# Reading a flavodoxin surface through one small binder

W92 is hard to miss. This tryptophan sits in a surface loop of the target, a broad aromatic face beside G91 and S93. Across from it, a second loop holds a greasy residue, I60, next to the acids E61 and E62, with D65 close by. N10 and T11 add a small polar patch. A binder here has to satisfy three different kinds of surface at once.

The target is a flavodoxin from Negativicoccus succinicivorans; flavodoxins are small electron-carrying proteins that hold a flavin cofactor. The binder is an 87-residue minibinder that meets it with helix 2 and strands 3 and 4. Nothing here has been measured: the structures are models, and the binding outcomes are predictions computed from them.

Target sequence: MKVAVIYWTNTGNTEQMAEEIALGARDASADITLTAYADTTPAEALQADQLILGCPAMGIEELEDGEVVPFMQELYPQLAGKRVAVFGSCGWSHGEWLTKWVQELSDAGAEVVAPPLSCQGTPDDEALASCRKLGQELAQK

Starting binder: NIFMEKARKLVEEIKKELKEKGYDVELELEDDGILIIIINAKDKEEAREIVRFIMRKFKENGLLLEHRGAKQLSPKEWLVHELVVPA

In the starting model, the binder's helix 2 lies over the target's I60 and acids, with R48 salt-bridged to E62 and R52 to D65. Strand 3 runs from T11 to W92. Each mutant below is built on the incumbent, the best design so far.

## Strand 3 between T11 and the acidic loop

The first mutant is E66D, on strand 3. It is predicted to match the incumbent, which stays. E66 hydrogen-bonds to the target's T11 and packs against it, and D66 does both as well. The swap keeps the negative charge and shortens the side chain, which probably explains the small effect.

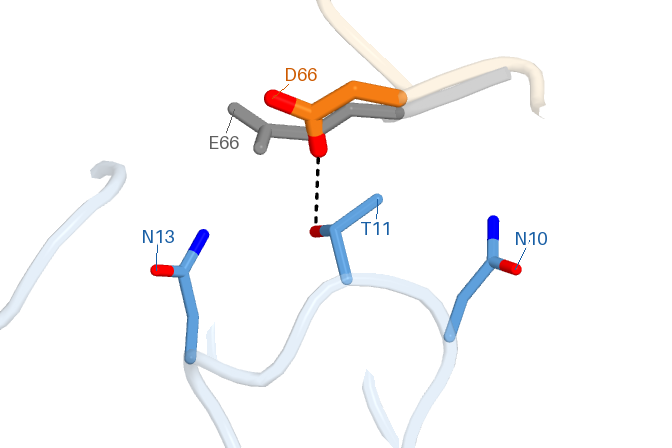
Close-up of E66D near the target's N10, T11 and N13, with the old side chain gray, the new one orange and the target blue. Only one of the repeated predictions is pictured each time, with dashes for its possible hydrogen bonds; some don't hold up in repeat predictions, and the text doesn't count them.

The next mutant is R48H/G69R, one mutation on helix 2 and one on strand 3. What it does to predicted binding is weaken it, by a large margin, so the incumbent stays. R48 packs on I60 and E62 and salt-bridges E62; H48 keeps only the E62 packing and adds a hydrogen bond to D65. G69 hardly meets the target, while R69 packs on W92. Losing the salt bridge may outweigh that new contact, but the pair can't be split.

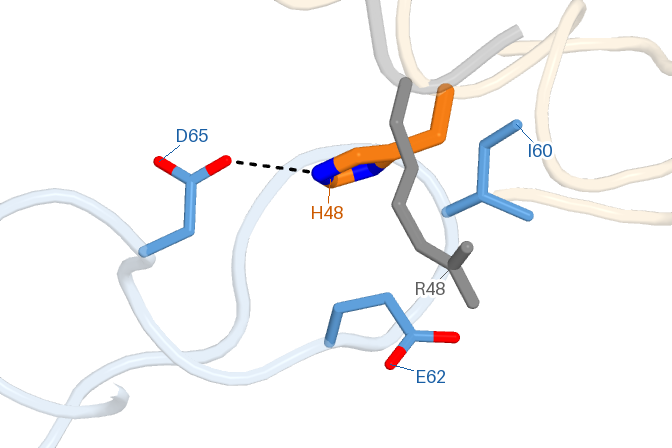
Close-up of R48H near the target's I60, E62 and D65.

E66L/A70R changes two strand 3 residues. Predicted binding strength seems far lower than for the incumbent, which is kept. E66 serves T11, while A70 packs on I60 and E61 and makes a backbone hydrogen bond to E61. The mutant's model is too uncertain to read new contacts from, so the cause stays open.

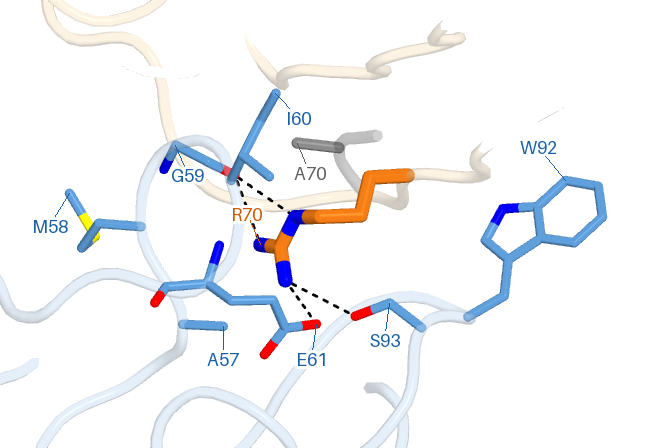
Close-up of A70R near the target's A57, M58, G59, I60, E61, W92 and S93.

## The N10 and T11 end, and H67

Were the binder to take on L64M/E66T, the expected result would be a loss of binding; the incumbent stands. L64 packs on T11, but M64 turns to W8 and N10. T66 still packs on T11, though its hydrogen bond now goes to N10. On helix 2, R52 loses its salt bridge to D65 while K44 and R48 gain ones to E96. With gains and losses so mixed, the contacts don't settle the reason.

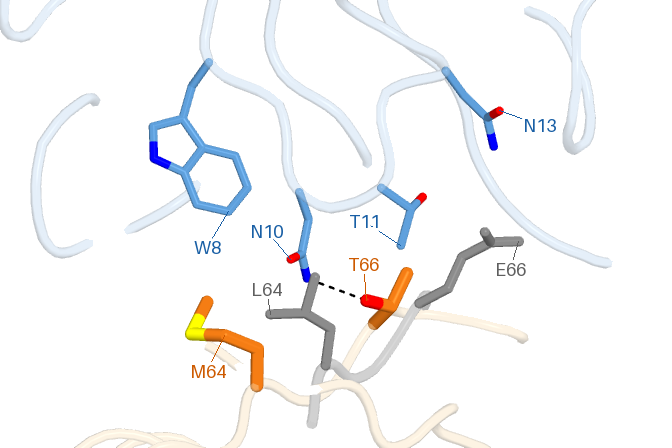
Close-up of L64M and E66T near the target's W8, N10, T11 and N13.

L64D/G69L is next, and it is predicted to fall far short of the incumbent, which remains. D64 has only slight contact with N10 and no longer packs on T11. L69 does pack on W92, where G69 barely reached. Elsewhere, R52 loses D65 and H67 loses its hydrogen bond to E61. A charged aspartate is probably a poor stand-in for leucine's greasy contact, though G69L may share the blame.

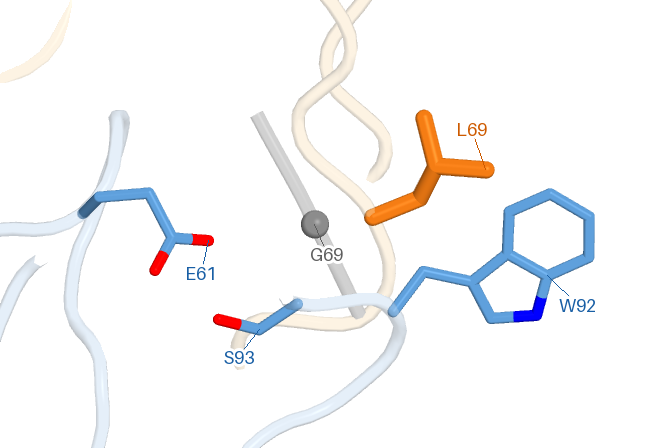
Close-up of G69L near the target's E61, W92 and S93.

The H67D/V85I mutant pairs a strand 3 mutation with one on strand 4. What it does to predicted binding is weaken it, and the incumbent stays. H67 packs on A57, M58, G59 and E61, and hydrogen-bonds to E61 and to the backbone of G59. D67 keeps only A57 and gains a backbone-to-backbone bond with G91. I85 picks up packing on T11. A negative aspartate is likely unwelcome beside E61, though the two mutations weren't separated.

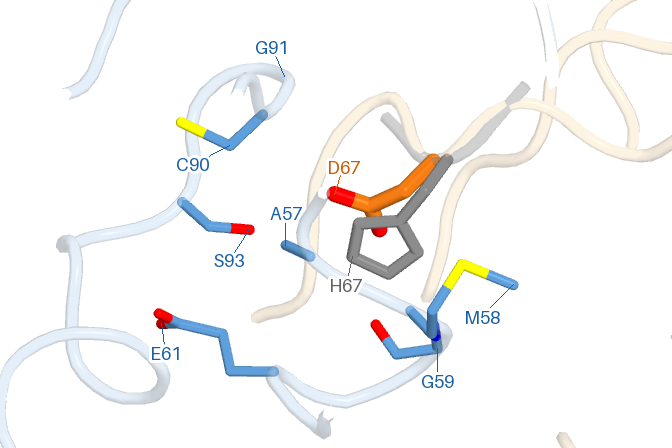
Close-up of H67D near the target's A57, M58, G59, E61, C90, G91 and S93.

With L64K/H81L, predicted binding strength seems lower than for the incumbent, which is kept. K64 swaps packing on T11 for a hydrogen bond to the backbone of N10. L81 still packs on W92 but loses the hydrogen bond that H81 makes there. Both positions give up a contact, and either loss could matter.

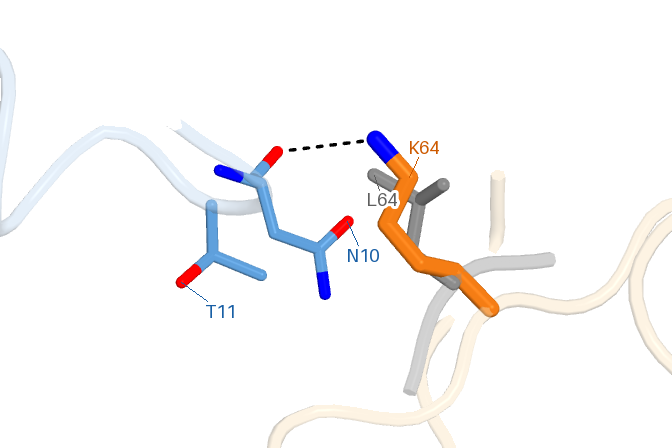
Close-up of L64K near the target's N10 and T11.

## From W92 back to the acids

Were the binder to take on R68K, the expected result would be no real change in binding, and the incumbent stays. R68 holds W92 through its backbone, and K68 makes the same bonds. Since the side chain isn't what makes these contacts, and the positive charge is kept, the swap plausibly costs little.

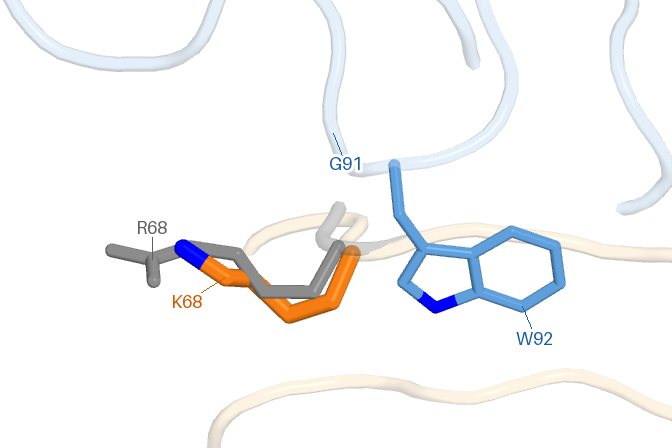
Close-up of R68K near the target's G91 and W92.

R48E/A70L reaches both helix 2 and strand 3. It is predicted to do far worse than the incumbent, which stays. E48 packs on I60 but has no salt bridge to E62. L70 loses A70's contacts with I60 and E61, and its backbone bonds to S93 instead. The whole binder also shifts on the target. Reversing the charge at 48, among the target's acids, is a likely contributor, but not a proven one.

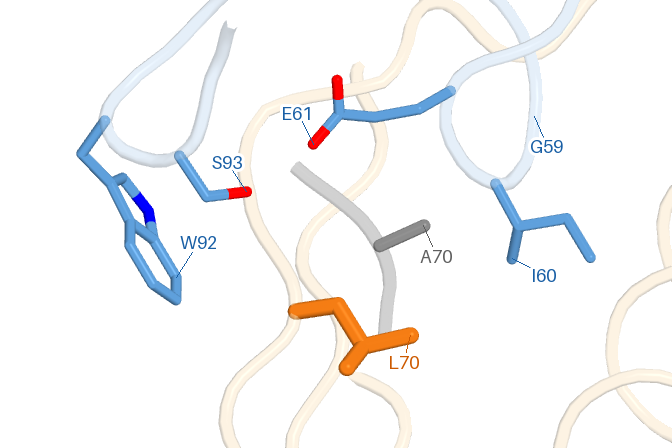
Close-up of A70L near the target's G59, I60, E61, W92 and S93.

R48E returns with a different partner in R48E/E66I. What this does to predicted binding is weaken it severely, so the incumbent holds. The mutations remove R48's positive charge near E62 and E66's polar group near T11. The model gives no trustworthy placement, so neither loss can be singled out.

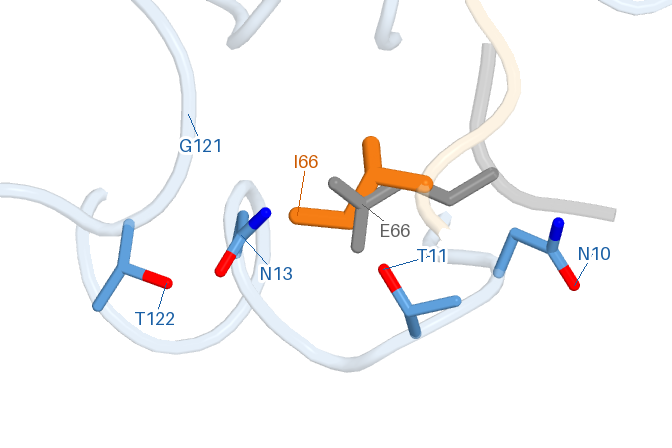
Close-up of E66I near the target's N10, T11, N13, G121 and T122.

## Helix 2 over I60

For K44I/H67V, predicted binding strength seems level with the incumbent, which is retained. K44 packs on I60 while sitting near K100, another positive charge; I44 keeps the packing without the charge. V67 keeps only A57 from H67's wide set of contacts. A gain at one position may be hiding a loss at the other, but this pair alone can't show it.

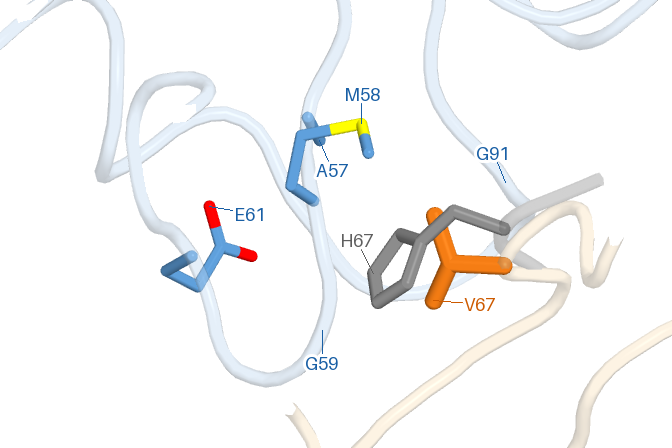
Close-up of H67V near the target's A57, M58, G59, E61 and G91.

Were the binder to take on K44I alone, the expected result would be an improvement in binding, and this mutant becomes the incumbent. I44 packs on I60, V51 now does too, and R52 reaches E62. The cost is some contact between H67 and G59 and between M55 and M58. A greasy side chain probably suits I60 better than a lysine near K100. Seen beside the previous mutant, this also suggests that H67V cancels the gain.

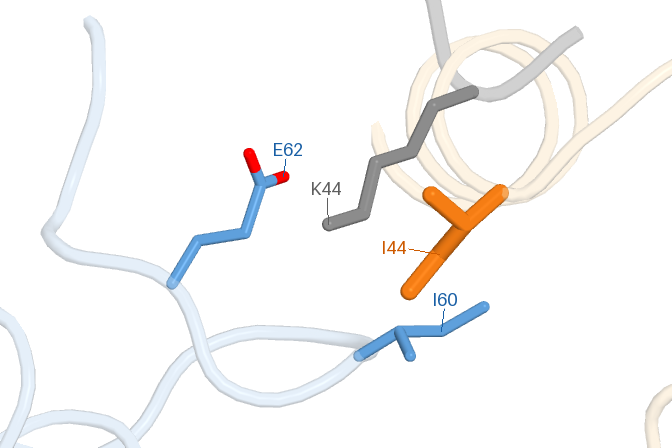
Close-up of K44I near the target's I60 and E62.

A70E, tested on the new incumbent, is predicted to do far worse, and it is not carried forward. E70 gains contacts, including hydrogen bonds to S93, but its negative charge sits close to E61. Meanwhile I44 loses I60, R48 loses its salt bridge to E62, and L65 loses its backbone bond to N10. Repulsion between like charges is a reasonable explanation.

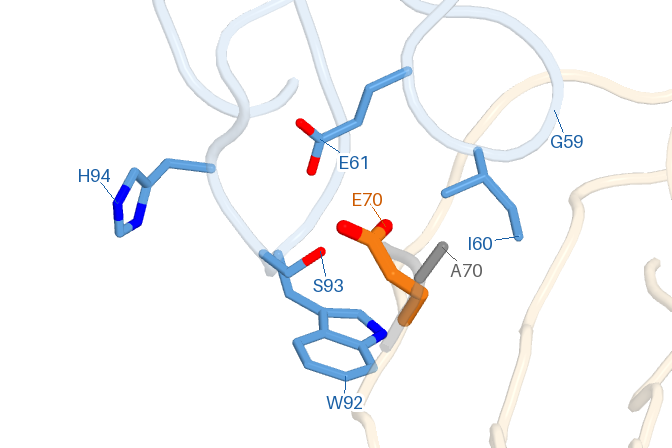
Close-up of A70E near the target's G59, I60, E61, W92, S93 and H94.

V51M/G69E combines a helix 2 mutation with one on strand 3. What it does to predicted binding is strengthen it, so both mutations join K44I in the incumbent. V51 packs on I60; M51 covers G59 as well, and M55 regains M58. E69, like G69, only grazes W92. Methionine's longer greasy side chain may help, but without single mutants the credit can't be divided.

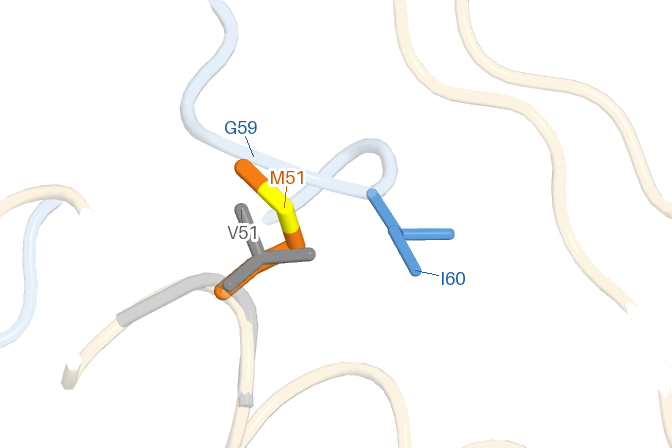
Close-up of V51M near the target's G59 and I60.

## H67, M55 and E66 in the new setting

For A47V/H67P, predicted binding strength seems lower than for the incumbent, which stays. A47 has slight contact with I60, and V47 has none that lasts. H67 now bonds to E61 and G91 and packs on A57 as well; P67 only packs on G91, and the binder sits differently. Proline's side chain can't hydrogen-bond, which fits the lost link to E61.

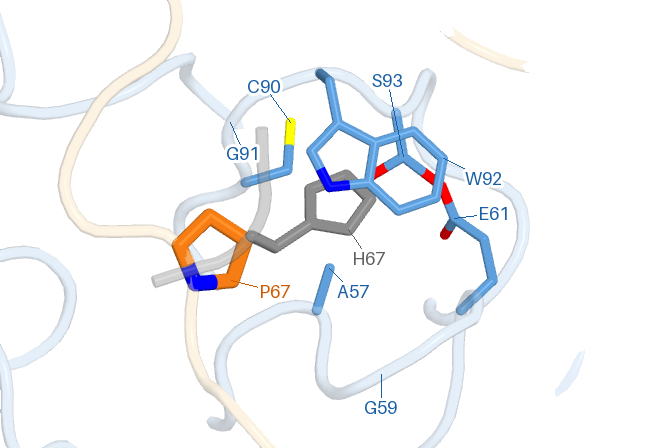
Close-up of H67P near the target's A57, G59, E61, C90, G91, W92 and S93.

Were the binder to take on M55E/E66D, the expected result would be a large loss of binding; the incumbent remains. M55 packs on M58 and G59, while E55 only hydrogen-bonds to the backbone of G59. D66 packs on T11 but loses the hydrogen bond. Swapping a greasy residue for a charged one beside M58 is a likely problem, though E66D may add to it.

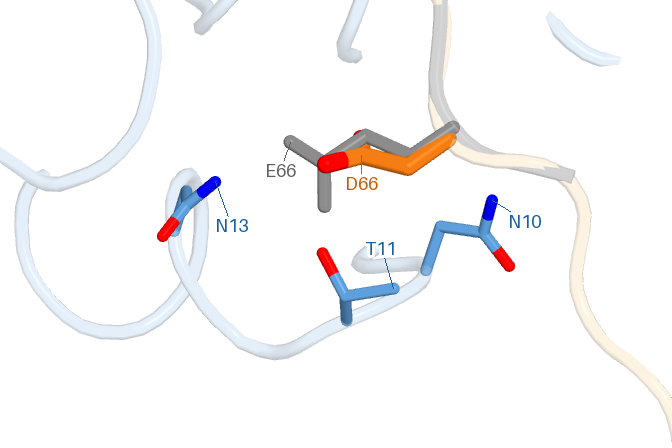
Close-up of E66D, from the double mutant, near the target's N10, T11 and N13.

E66D on its own is predicted to underperform the incumbent, which stays. D66 again packs on T11 without the hydrogen bond. The shorter side chain may no longer reach well, whereas in the starting design it kept that bond and matched. The smaller loss here also suggests that M55E did further damage in the double mutant.

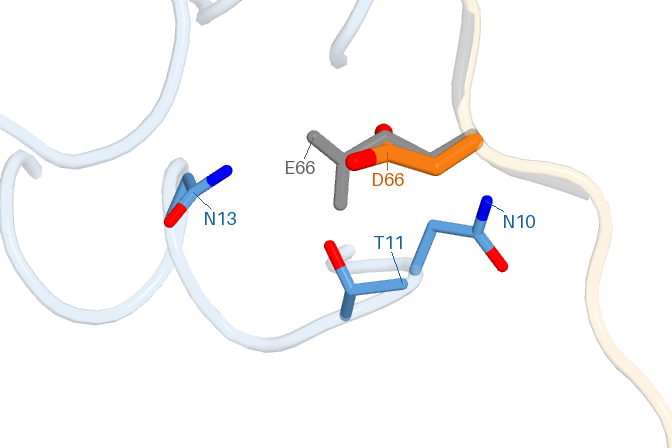
Close-up of E66D as a single mutation near the target's N10, T11 and N13.

The best design overall is therefore the start plus K44I/V51M/G69E, predicted to bind better than the original.

Final binder: NIFMEKARKLVEEIKKELKEKGYDVELELEDDGILIIIINAKDIEEAREIMRFIMRKFKENGLLLEHREAKQLSPKEWLVHELVVPA

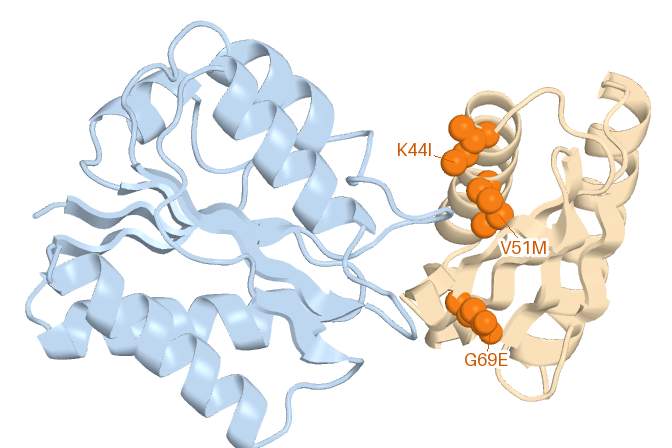
The whole final complex, with the target pale blue, the binder pale orange and the side chains that differ from the start shown as orange spheres.

## What this target wants from a binder

Over I60, G59 and M58, the predictions favor greasy side chains on helix 2. Isoleucine at 44 has the clearest support, having been tested alone. Methionine at 51 is promising but arrived with G69E, and M55 looks worth keeping.

Near E62 and D65, they favor positive charge. R48 appears important, since histidine and glutamate there both came with large predicted losses, though always beside a second mutation. R52 also pairs with these acids but was never varied.

On strand 3, glutamate at 66 suits T11; aspartate is at best its equal. Leucine at 64 seems preferable to methionine, aspartate or lysine, all tried only in pairs. H67 looks hard to replace, and A70 is best left small: glutamate there is a clear predicted loss, while leucine and arginine failed in company. R68 can become lysine, because its backbone does the work at W92. Position 69 is unsettled, with glutamate in a favored pair and arginine and leucine in poor ones.

The main things to avoid are negative charge at 48 or 70, facing the target's own acids, and trading away the greasy cover over I60 and M58.